User: The target is a probable nicotinate-nucleotide adenylyltransferase from Rheinheimera, and the binder is a 66-residue minibinder.

Target sequence: MAMLGFYGGTFDPIHQGHLQSVLYVQQYCQLDRLELIPCHLPPHRTHPGVSSEHRAEMVRLAIAPYPQLALNLLELAKNSPSYTVETMELLRAQYPNDTLLFVIGMDSLTQFHRWFRYRDILKLCHLLVCQRPGYQPESIETKALLAEHQLAAVSDLHSNTQGGILILPNPMLDVSATAIRKSLQQSANIQSHPQQSHRLQIEAVQAYILEHQLYQV

Starting binder: MTEREARAVRRFARRNRRILERAARRGPNPNLEQLAFFVELFIEYPRYFSEEGVRRLFRSYGVEVE

Where does the binder sit?

Reply: On a patch of helix, strand and loop where leucines and alanines lie among polar and charged residues. All structures and effects here come from computational prediction, not measurement.

From binder helix 2, Q34 hydrogen-bonds to the backbone of target L71, F38 rests on target N72 and L74, and F42 meets target A77. The following loop, including Y48 and F49, lies against target A77 to N79 and the helix bearing L90. From binder helix 3, L57 and Y61 touch target L73, while R56 and R59 reach target E53.

User: With this design as the reference, estimate whether L57Q improves, impairs, or maintains binding.

Reply: It likely impairs binding severely, so L57 stays. In helix 3, this leucine lies against target L73 and A77, and with glutamine the binder cannot be placed reliably. A polar amide probably suits that nonpolar surface poorly.

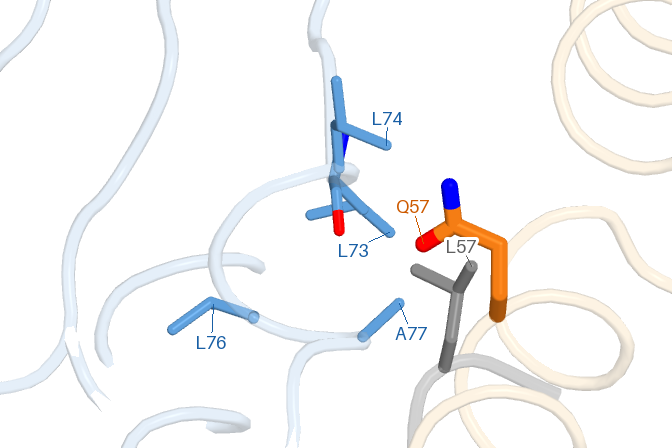
Binder L57Q, with the old side chain in gray, the new one in orange, and target L73, L74, L76 and A77 in blue. Throughout, dashed lines are the polar contacts of just the one model drawn; the discussion ignores those that don't recur across predictions.

User: Could F38A together with Y61A weaken the interaction with the target?

Reply: Unlikely; the pair is predicted to strengthen it, and this variant becomes the reference. F38 in helix 2 gives up target N72 and L74, Y61 in helix 3 gives up target L73, and neither alanine keeps a stable contact. Meanwhile, binder L41 gains packing against target L90, and binder R56 against target L76. Removing bulk may let the binder settle differently, but this variant alone cannot credit either mutation.

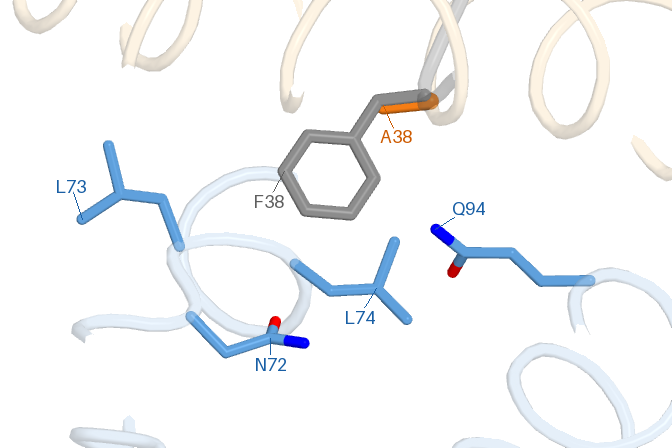
Binder F38A beside target N72, L73, L74 and Q94.

User: Up, down, or flat: binding after G53D?

Reply: Sharply down in the prediction, so G53 is kept. This helix 3 glycine only grazes target L76 and A77, yet aspartate leaves no dependable binding arrangement. There may be too little room for a side chain, especially a charged one.

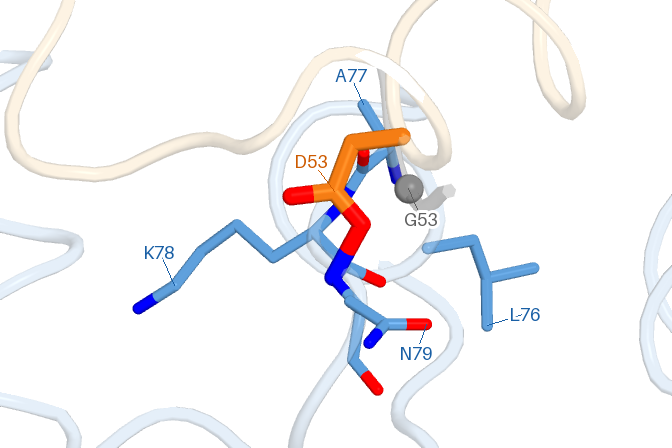
Binder G53D beside target L76, A77, K78 and N79.

User: Does the A38F variant enhance binding to the target?

Reply: Yes, it enhances predicted binding and becomes the reference. Where alanine makes no lasting contact, the restored ring reaches from helix 2 to target L73, L74 and Q94, plausibly burying more nonpolar surface. The reference now differs from the start only by Y61A, so the earlier gain traces to that mutation.

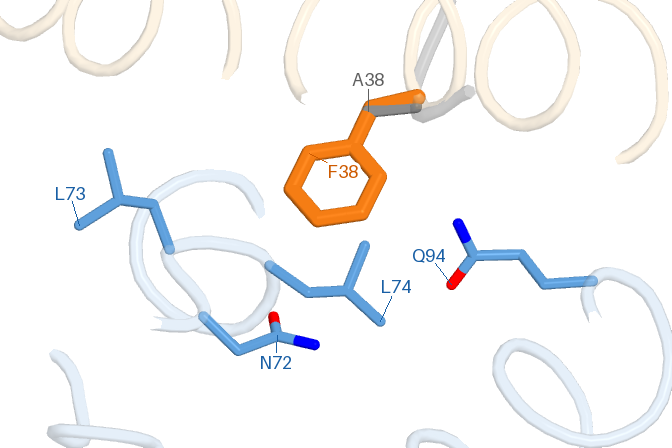
Binder A38F beside target N72, L73, L74 and Q94.

User: Estimate whether Y48F with F49L improves, impairs, or maintains binding.

Reply: The pair likely impairs it greatly, and neither is kept. In the reference loop, Y48 lies against target E86, E89 and L90, hydrogen-bonds to E89, and pairs backbone to backbone with target N79. Binder F49 nestles among target L74, A77, K78 and L90. The variant has no trustworthy placement. Losing the hydroxyl at 48, the ring at 49, or both could be responsible.

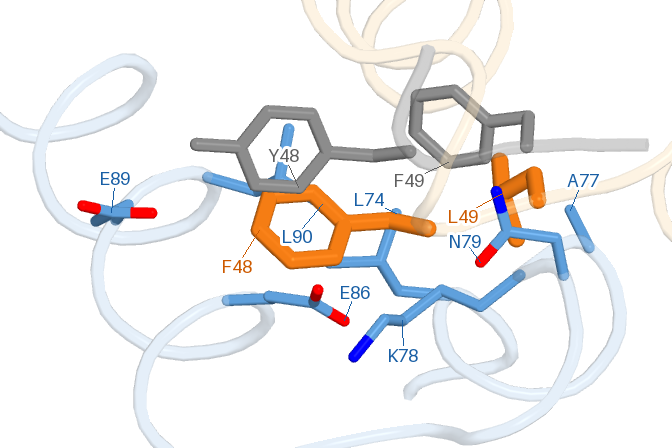
Binder Y48F and F49L, overlaid on the earlier design's pose, with target L74, A77, K78, N79, E86, E89 and L90.

User: Could N29S with Y48F weaken the interaction?

Reply: Yes, it is expected to weaken it greatly, so the reference stands. Binder loop position 29 has no persistent target contact as either residue. F48 keeps the backbone bond to target N79 and the packing against E86 and L90, but loses its hydrogen bond and packing with E89. Binder R56 also loses target H40 and its packing against L76. The missing hydroxyl is a plausible cause, although N29S cannot be excluded.

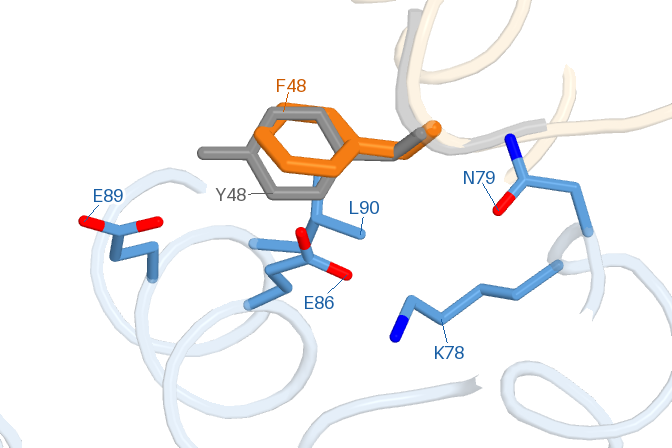
Binder Y48F beside target K78, N79, E86, E89 and L90.

User: Up, down, or flat: binding after F49M?

Reply: Far down, as modelled, and F49 stays. The phenylalanine spans target L74, A77, K78 and L90 from the binder's loop, whereas methionine yields no convincing complex. Both are hydrophobic, which suggests that the ring's broad, rigid shape matters here.

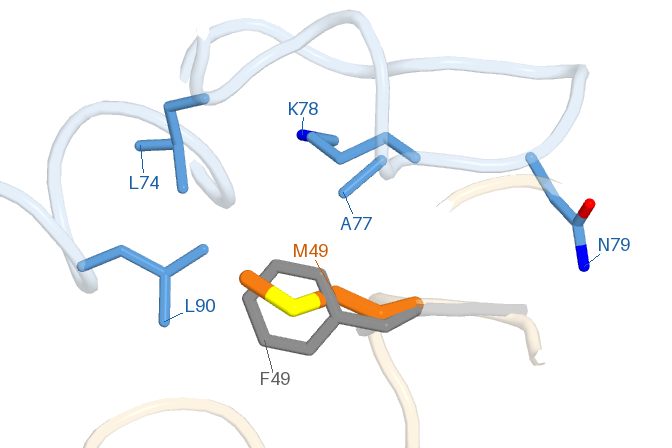
Binder F49M beside target L74, A77, K78, N79 and L90.

User: Does the F38M variant enhance binding?

Reply: No, predicted binding is essentially unaltered, and the reference keeps F38. Methionine in this helix 2 position still covers target L73 and L74 but no longer reaches Q94. Covering the leucines seems to be the main job.

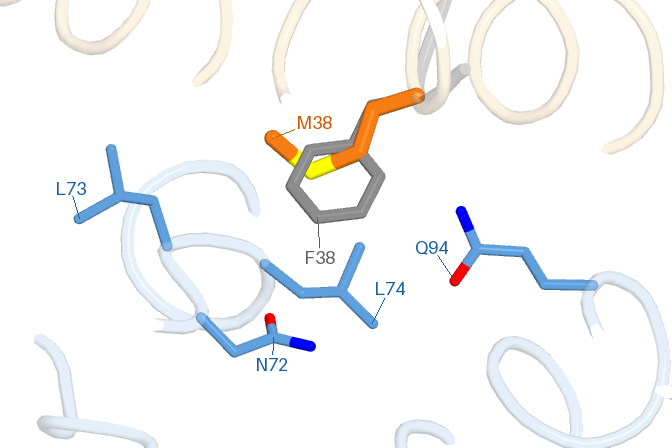
Binder F38M beside target N72, L73, L74 and Q94.

User: Estimate whether G53E improves, impairs, or maintains binding.

Reply: It likely impairs binding severely and is dropped. Glycine's light touch on target L76 and A77 gives way to an uncertain placement of the whole binder. As with aspartate, helix 3 may be unable to approach closely. Both replacements are acidic, though, so size and charge are not separated.

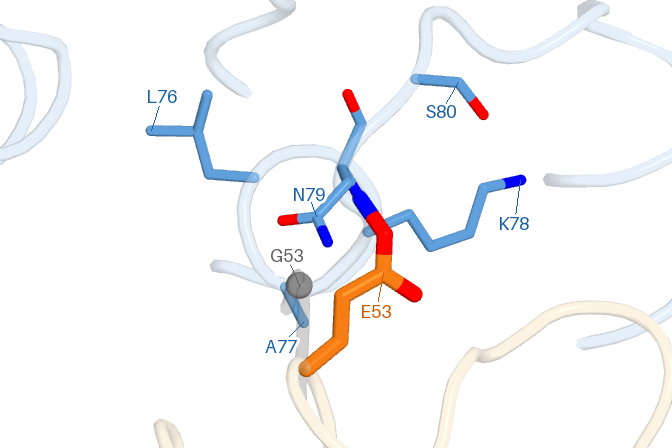
Binder G53E beside target L76, A77, K78, N79 and S80.

User: Could F38L weaken the interaction?

Reply: Unlikely; it is expected to stay similar, and F38 remains. Leucine holds on to target L73 and L74 without reaching Q94, and binder Y48 loses its packing against target E89. Taken with methionine and alanine, this suggests that position 38 needs hydrophobic bulk but no particular ring.

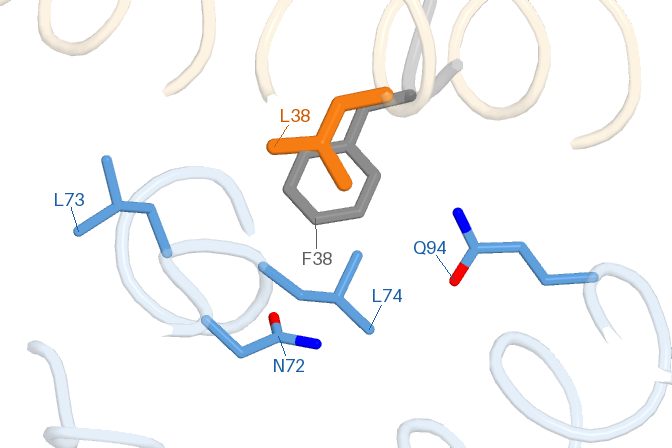
Binder F38L beside target N72, L73, L74 and Q94.

User: Up, down, or flat: binding after Q34M?

Reply: Steeply down in the prediction, so Q34 stays. In the reference, this helix 2 glutamine hydrogen-bonds to the backbone of target L71 and L73 and leans on N72. With methionine, no reliable bound position emerges. It is similar in size but lacks the amide, so those hydrogen bonds probably help anchor the helix.

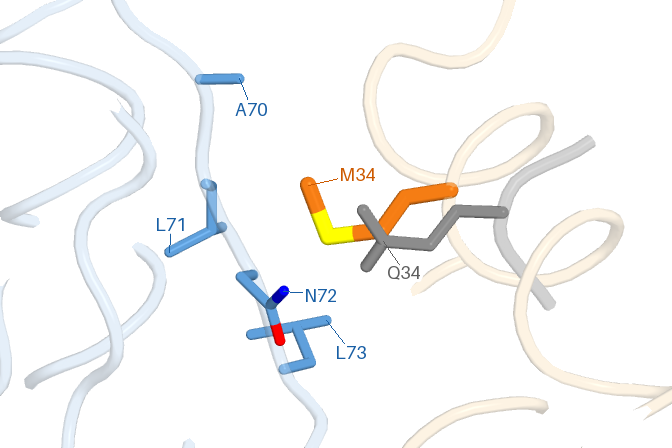
Binder Q34M beside target A70, L71, N72 and L73.

User: Does the R56K variant enhance binding?

Reply: No, computed binding is about the same, and R56 is retained. From helix 3, arginine lies against target H40, E53 and L76, forms a salt bridge with E53, and hydrogen-bonds to H40 and the L76 backbone. Lysine keeps only the packing and salt bridge with target E53. Binder R59 also loses its bridge to that glutamate, and binder S50 its packing against target N79. A positive charge here may be enough.

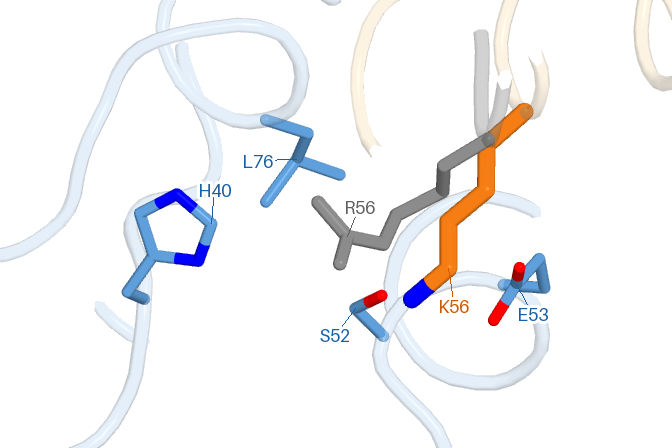
Binder R56K beside target H40, S52, E53 and L76.

User: Estimate whether F42L improves, impairs, or maintains binding.

Reply: It likely impairs binding heavily, so F42 stays. The ring extends from helix 2 to target A77, while leucine makes no consistent contact. The shorter side chain apparently cannot span the gap to that small alanine.

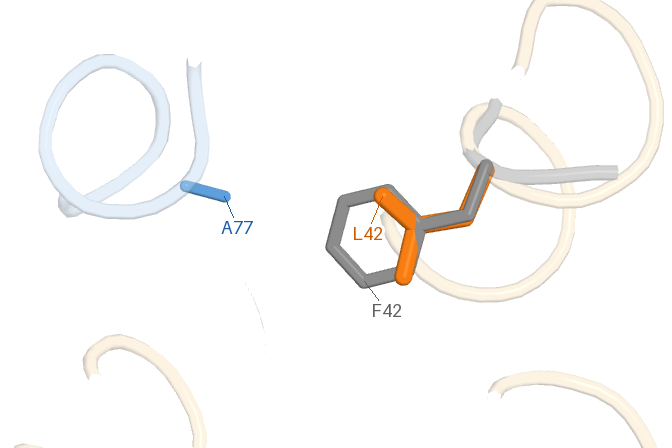
Binder F42L beside target A77.

User: Could F37G weaken the interaction?

Reply: Unlikely; it is predicted to strengthen it, and this variant becomes the reference. F37 in helix 2 rests against target Q94, which glycine only brushes. A bulky ring may be awkward beside that polar residue, but the contacts do not really explain the gain.

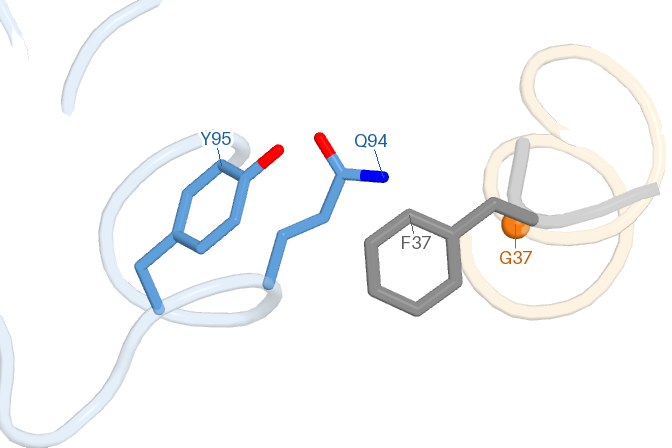
Binder F37G beside target Q94 and Y95.

User: Up, down, or flat: binding after L41I?

Reply: Down, as modelled, so L41 is kept. Leucine in helix 2 meets target L90 and Q94, and isoleucine adds A93. However, binder Y48 loses its packing against target E89, and binder R56 loses its salt bridge to target E53 and its packing against L76. Branching closer to the backbone may shift the binder at the expense of contacts elsewhere.

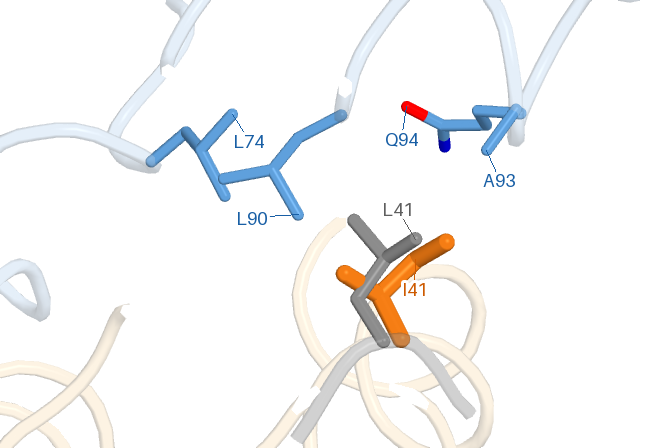
Binder L41I beside target L74, L90, A93 and Q94.

User: Which design comes out best, and what does this target want from a binder?

Reply: The best carries F37G and Y61A. It is predicted to bind far better than the start, with a confidently modelled interface.

Final binder: MTEREARAVRRFARRNRRILERAARRGPNPNLEQLAGFVELFIEYPRYFSEEGVRRLFRSAGVEVE

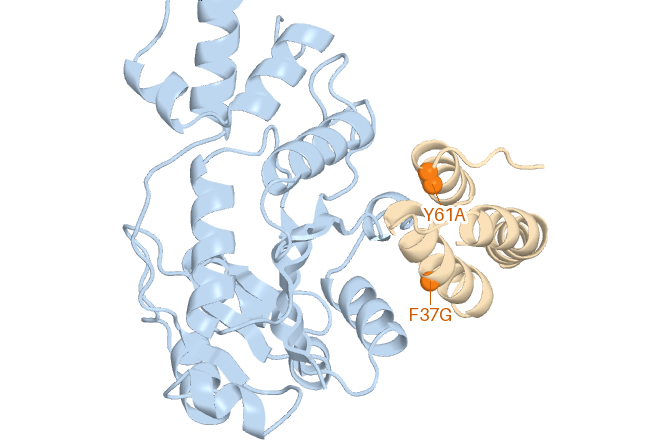
The whole final complex, with the target in pale blue, the binder in pale orange, and the changed positions, F37G and Y61A, as orange spheres.

The predictions favor a hydrophobic face over target L73, L74, A77 and L90, built from phenylalanines at binder positions 42 and 49 and leucines at 41 and 57. Binder position 38 accepts phenylalanine, methionine or leucine. Around that face, they favor Q34 for hydrogen bonds to the target backbone and probably Y48 for its bond to target E89. Arginine and lysine serve about equally at 56, facing target E53.

They also favor small residues at binder positions 37, 53 and 61. The changes they disfavor are acidic side chains at 53, a polar amide at 57, methionine at 34 or 49, alanine at 38, isoleucine at 41 and leucine at 42.